Student: The target is an RTX toxin-activating lysine-acyltransferase from Pseudomonadota, possibly just one domain of it, and the site is made mostly of helices and loops.

Target sequence: MHFGNLEIIAPEQFDEPWNEATVFGSAVWLWMQSAVHRDAPLHTLSALLLPAIKQRQFMLASEQGTPVFYMAWMNLSAEAERRYLDNPPVCMPEADWNSGERLWISDWVAPFGHTRQLSKLVLGRLWAQRIGRHLGHRGNERGLSVKTWQGIGVLPAEARAWFATHPLLQVS

Starting minibinder, 63 residues: MILFSRSQIDWFARQARRRLKKGEELSFRELDDGDVRITISSDKSSRRYTFRKKDDTYTLEIQ

Backbone model:
């Protein structure tokens, strides 16, 4: 699939041929350009990259054959969500990645400045009817914050209702 | 199951520090038997990551 000058691989949305090893290699290439990713040990990629790729829960964008953007997501149960909020992502069992209906962007790698462009594609087209969350960092580097998002086709009242019925569980 | 080297536990500790919530503290201990233990605790809760040593590698247990 093409979106402007971008070549998009998104197997959940488009039934086009793709190669698992090519996507894996492209994601690693992008991780090397990212300060928060490049230190990850190679052996952890089986927990951090492969579950999304094997389950088709990713999107890869390339510009003139060069990877420029990778994102991945999880579909969490409430219990898997609690684990995700409490622990480093490498601790997530593979089964958690598709365990429920709570959609989380788990990885967003845009080292060359494509975030605004790809946000338009994701929220305006691919996930126009979806609602979800992601983790963000505070500007002071202390703790993570939970951020919400919704597709362009979702009414604010619908989003509020969905989050009201899917609250974050408190750790007891 | 992910196997860790000793240096990869240091990477894990950095990831765990990024997950610290307000009021939580992280402690890192090498035990006499060679196991490594990371504890994140607060007034309200604690969680522990124990890396059990077997030969040259470690397996993670969360408690």
């Amino acid at each position: 699939m093409h979106f402007g000058n971008l070549e998009i691989i998104a197997p959940e949305q488009f039934d086009e041929p793709w190669n698992e090893a090519t996507v894996f290699g492209s994601a690693v290439w992008l991780w090397m350009q990212s300060a928060v990713h490049r230190d990850a040990p190679l052996h952890t990629l089986s927990a951090l990259l492969l579950p999304a790729i094997k389950q088709r829960q990713f999107m890869l964008a390339s510009e003139q054959g060069t990877p420029v953007f990778y994102m991945a997501w999880m579909n969490l149960s409430a219990e898997a969500e609690r684990r995700y909020l409490d622990n480093p992502p490498v601790c997530m069992p593979e089964a958690d990645w598709n365990s429920g209906e709570r959609l989380w962007i788990s990885d967003w790698v845009a080292p060359f400045g494509h975030t605004r462009q790809l946000s338009k594609l994701v929220l305006g087209r691919l996930w126009a009817q979806r609602i979800g969350r992601h983790l963000g960092h505070r500007g002071n580097e202390r703790g993570l914050s939970v951020k919400t998002w919704q597709g362009i086709g979702v009414l604010p009242a619908e989003a509020r209702a969905w989050f009201a019925t899917h609250p974050l569980l408190q750790v007891s | 199951m992910i196997l860790f080297s000793r240096s990869q536990i240091d990477w894990f500790a950095r990831q765990a520090r990024r997950r610290l919530k307000k009021g939580e503290e992280l402690s890192f201990r090498e035990l006499d038997d060679g196991d490594v233990r990371i504890t994140i605790s607060s007034d309200k809760s604690s969680r522990r990551y124990t890396f059990r040593k077997k030969d040259d590698t470690y397996t993670l247990e969360i408690q």

How do they fit together?

Tutor: The complexes are computer models, so both the structures and the binding outcomes are predictions, not measurements. The binder's opening loop and first helix lie against target residues around H43 and P88, while its third strand meets target D86 and N87. Each variant is built on the best design so far and compared with it.

Student: What does L20→Q do, in the binder loop after the first helix?

Tutor: Predicted affinity is about the same. Leucine only grazes target G143, while Q20 forms a backbone-to-backbone hydrogen bond with it, which needs no particular side chain. Binder R18 also loses contact with target V36. Leucine stays.

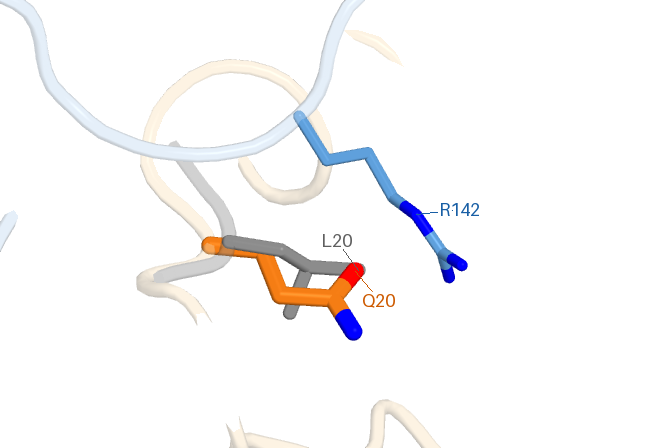
L20→Q near target R142, with the old side chain gray, the new one orange and the target blue. Each close-up shows one of several predicted models, with close polar atoms joined by dashes; only those that persist from model to model count as bonds in the text.

Student: And R19→Q, in the first helix?

Tutor: Predicted binding is weaker, so arginine stays. It hydrogen-bonds to the backbone of target N87 and rests against N87 and P89. The shorter glutamine touches P88 and L144 instead, and binder W11 and R18 lose contacts too. Any of these losses may contribute.

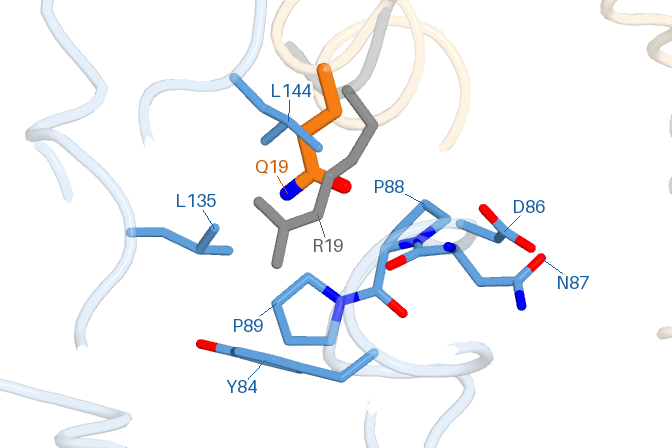
R19→Q with target N87, P88, P89 and L144.

Student: What about Q8→E, earlier in that helix?

Tutor: This variant is predicted to bind far more tightly and becomes the best design so far. Both side chains lie against target P41 and H43 and hydrogen-bond to H43, but charged glutamate may be the better acceptor. Elsewhere, binder R14 gains a salt bridge to target D39, and binder R18 reaches target H137, which may also help.

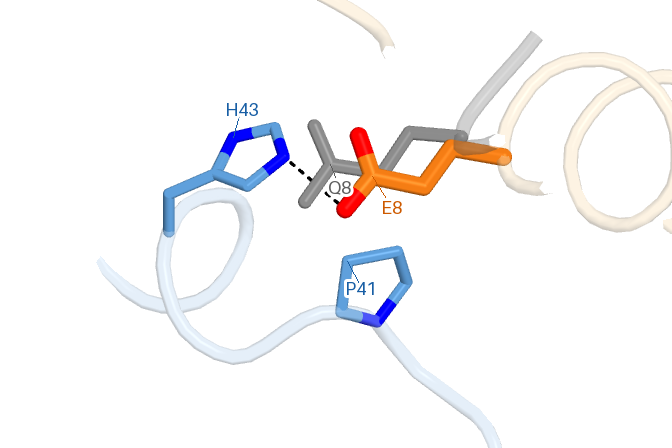
Q8→E beside target P41 and H43.

Student: How does A16→M fare, in the same helix?

Tutor: Predicted affinity hardly moves, and alanine is kept. Methionine settles against target P88, which alanine only brushes, but binder Y49 loses its packing there, as does binder R19 against target N87. The changes may cancel.

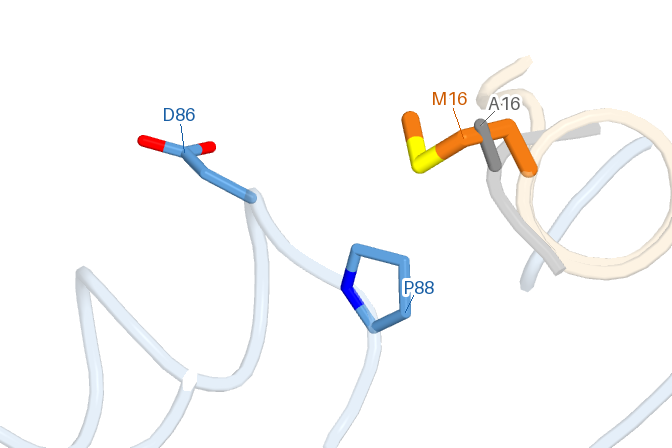
A16→M near target D86 and P88.

Student: And F12→Y, in the middle of the helix?

Tutor: Predicted affinity falls sharply, so phenylalanine stays. It nestles against target P88, V90 and C91, whereas the tyrosine variant cannot be placed reliably. Plausibly, this nonpolar patch offers an added hydroxyl neither room nor a partner.

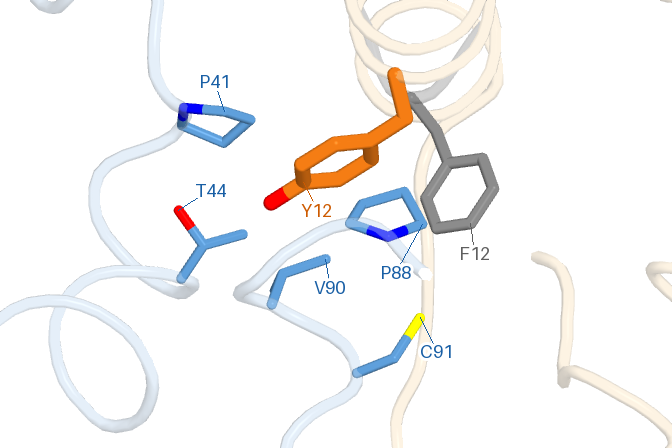
F12→Y laid onto the earlier design's pose, with target P88, V90 and C91.

Student: What happens with I2→L, in the opening loop?

Tutor: Predicted affinity rises, and L2 joins E8 in the best design so far. Isoleucine only skims target H43, A47 and V90, while leucine sits against H43 and T44. Branching farther from the backbone may suit this surface. Binder Y49 also gains packing against target N87.

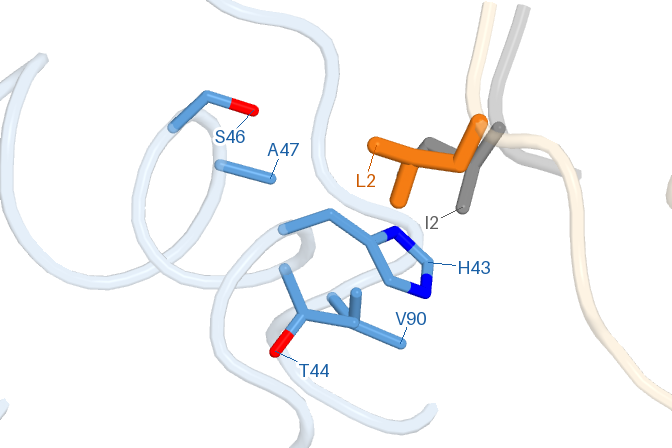
I2→L with target H43, T44, A47 and V90.

Student: What about Q63→D, at the end of the fourth strand?

Tutor: Predicted binding is essentially unchanged. Neither residue keeps a steady contact with the target, so the added charge has no evident partner. Glutamine remains.

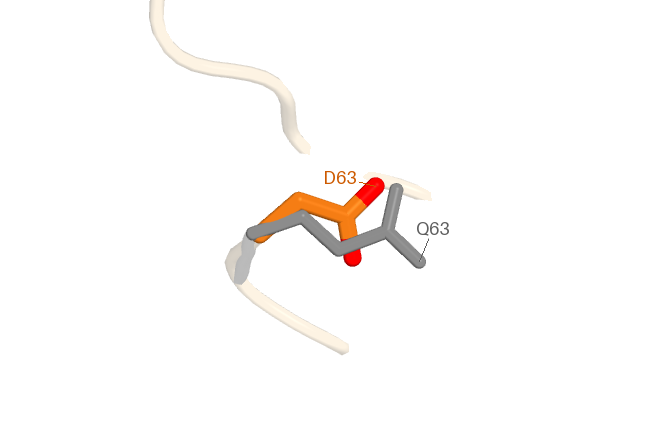
Q63→D, with no target residue close enough to draw.

Student: And L60→Y, in the same strand?

Tutor: The variant is predicted to bind far more weakly and is dropped. Leucine makes only glancing contact with target C91, and tyrosine yields no trustworthy model of the complex. The contacts don't explain so large an effect, though the bigger ring might disturb the binder's own packing.

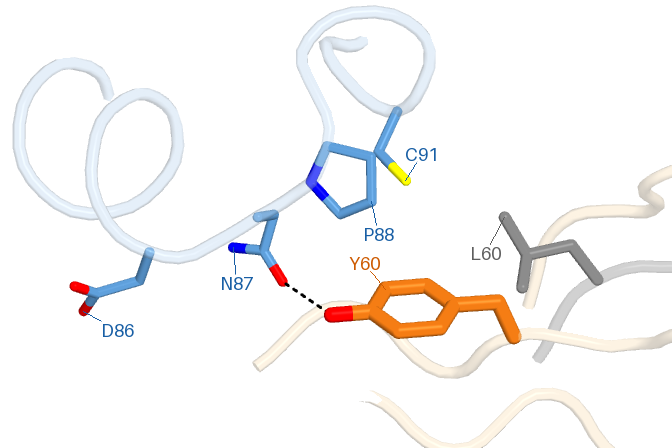
L60→Y with target D86, N87, P88 and C91.

Student: What does the loop mutation L20→R do?

Tutor: It leaves predicted affinity about level, so leucine stays. Light contact with target E141 through L144 gives way to a backbone-to-backbone hydrogen bond with L144, and binder R19 gains contact with target P88. As with glutamine here, a new backbone bond brings no clear benefit.

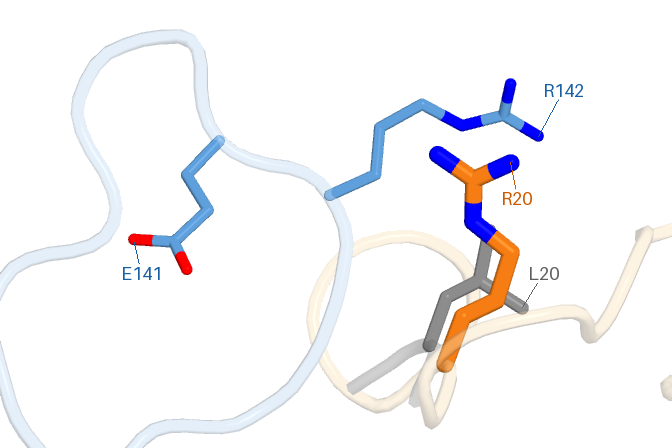
L20→R near target E141 and R142.

Student: And next door, K21→R?

Tutor: Predicted binding holds steady, and lysine is retained. Both residues form a salt bridge with target D86, so either positive side chain seems to serve.

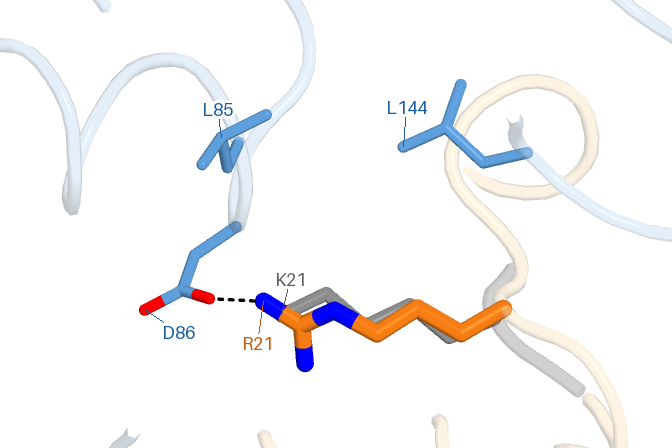
K21→R with target L85, D86 and L144.

Student: How does R19→N turn out, back in the helix?

Tutor: There is little change in predicted affinity, and arginine stays. Its hydrogen bonds to the backbone of target Y84 and N87 disappear, along with its packing, but asparagine hydrogen-bonds to target H137. That may compensate in a way glutamine does not, although the glutamine variant comes from an earlier design.

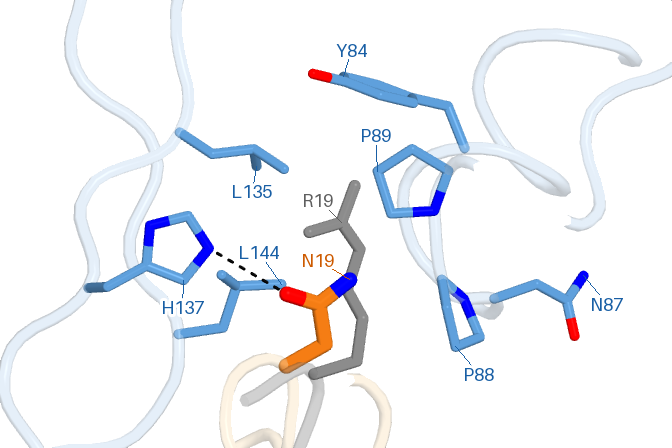
R19→N with target Y84, N87, P89 and H137.

Student: What about L3→T, in the opening loop?

Tutor: It is predicted to bind about as tightly, and is not carried forward. Leucine's backbone hydrogen bond to target H43 dwindles to a faint touch, and binder L2 stops packing against H43. The contacts don't explain why these losses cost so little.

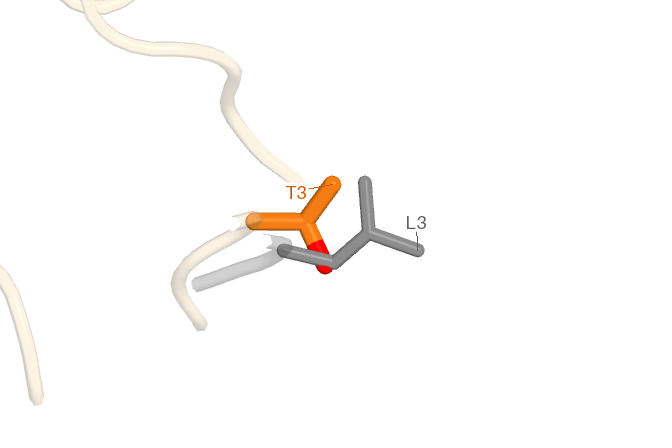
L3→T, with no target residue near enough to show.

Student: And Q15→N, in the first helix?

Tutor: Predicted affinity falls, so glutamine stays. It leans on target P88, whereas asparagine scarcely reaches P88 or P89. Both carry an amide, so the missing methylene is the likely cause.

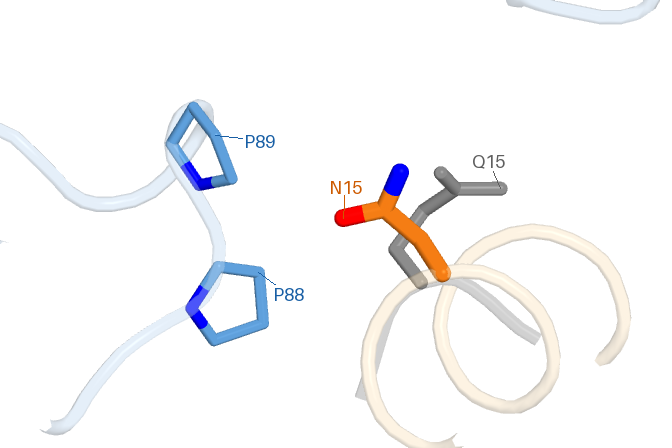
Q15→N beside target P88 and P89.

Student: What comes of Y49→T, in the third strand?

Tutor: Weaker predicted binding, so tyrosine is kept. It lies against target N87 and P88 and hydrogen-bonds to N87 and the D86 backbone. Threonine merely brushes N87 and is probably too short for either job. New contacts from binder R19 and I62 apparently don't make up the difference.

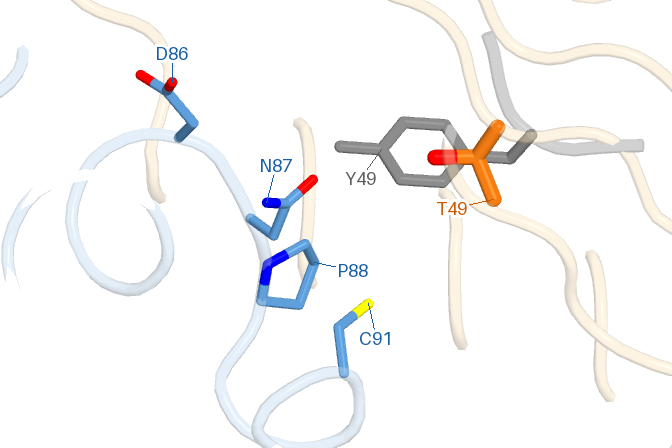
Y49→T with target D86, N87, P88 and C91.

Student: And R47→N, on that strand?

Tutor: This variant is predicted to bind more weakly, and arginine remains. Asparagine still hydrogen-bonds to the backbone of target D86 but loses the packing against it, while binder R19 and K21 gain contacts elsewhere. Arginine's length, or its positive charge near that aspartate, probably matters.

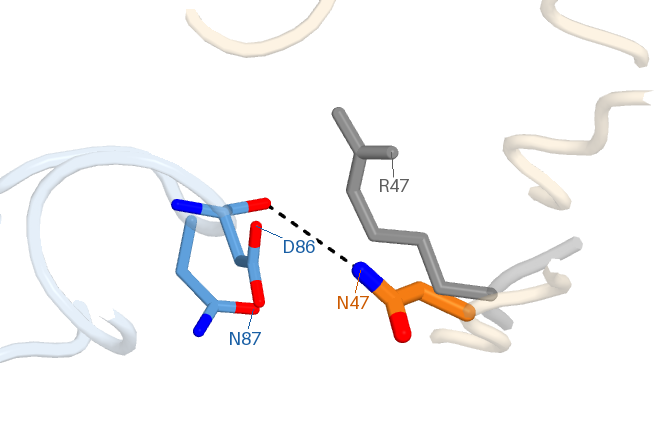
R47→N beside target D86 and N87.

Student: How about F12→L, back in the first helix?

Tutor: Predicted binding is far weaker, so the mutation is not kept. Phenylalanine sits against target P88, V90 and C91, but the leucine variant has no reliable placement. With tyrosine also disfavored, this patch seems to prefer a flat, nonpolar ring of phenylalanine's size.

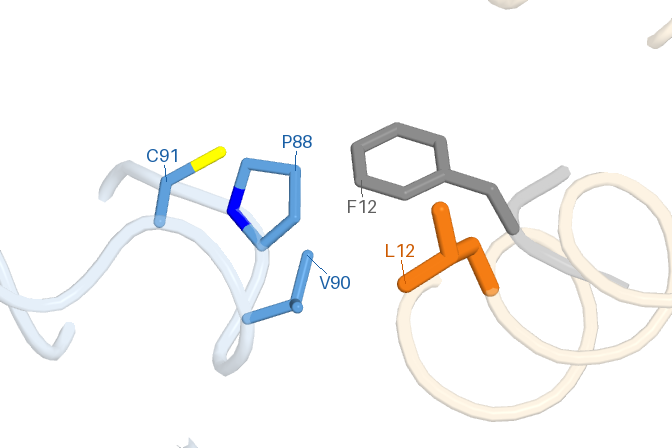
F12→L with target P88, V90 and C91.

Student: What does K21→V do, in the loop after the helix?

Tutor: Predicted affinity falls, and lysine stays. The salt bridge to target D86 is lost, and valine only grazes target R142, G143 and L144, although binder R19 gains contact with target P88. Since arginine is tolerated here, a long, positive side chain appears to be what counts.

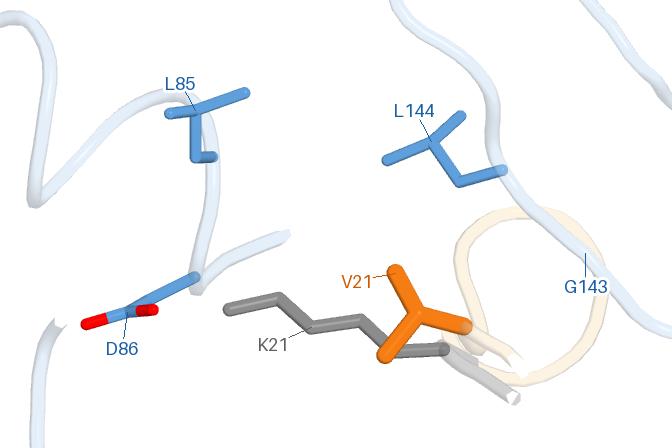
K21→V with target L85, D86, G143 and L144.

Student: Which design is best overall?

Tutor: The one carrying Q8→E and I2→L, which is predicted to bind far more tightly than the start, with a confidently modelled interface.

Its sequence: MLLFSRSEIDWFARQARRRLKKGEELSFRELDDGDVRITISSDKSSRRYTFRKKDDTYTLEIQ

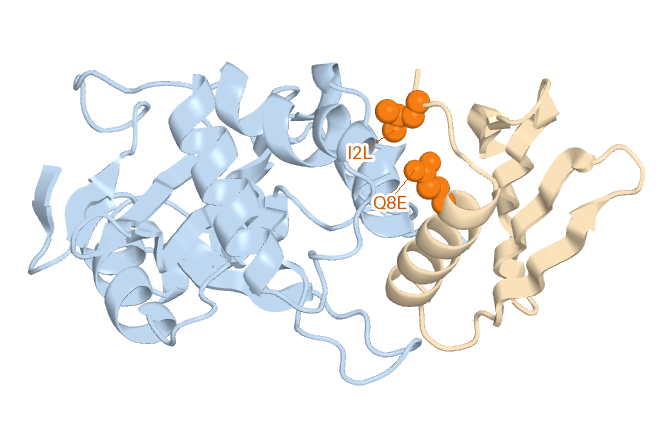
The whole final complex, with the target pale blue, the binder pale orange and the side chains from I2→L and Q8→E as orange spheres.

Student: So what does this target want from a binder?

Tutor: Near target H43, the predictions favor glutamate at binder position 8 and leucine at 2. Binder W11 spans target P41, T44 and V90, though no variant tests it. Around target P88, they favor phenylalanine at binder position 12, glutamine's reach at 15 and tyrosine's ring and hydroxyl at 49. Facing target D86, they favor long, positive side chains at binder positions 21 and 47.

They argue against shortening the side chains at binder positions 15, 21, 47 and 49, against glutamine at 19, and especially against tyrosine or leucine at 12 and tyrosine at 60. Binder positions 3, 16, 20 and 63 tolerate the mutations tried, with no predicted gain.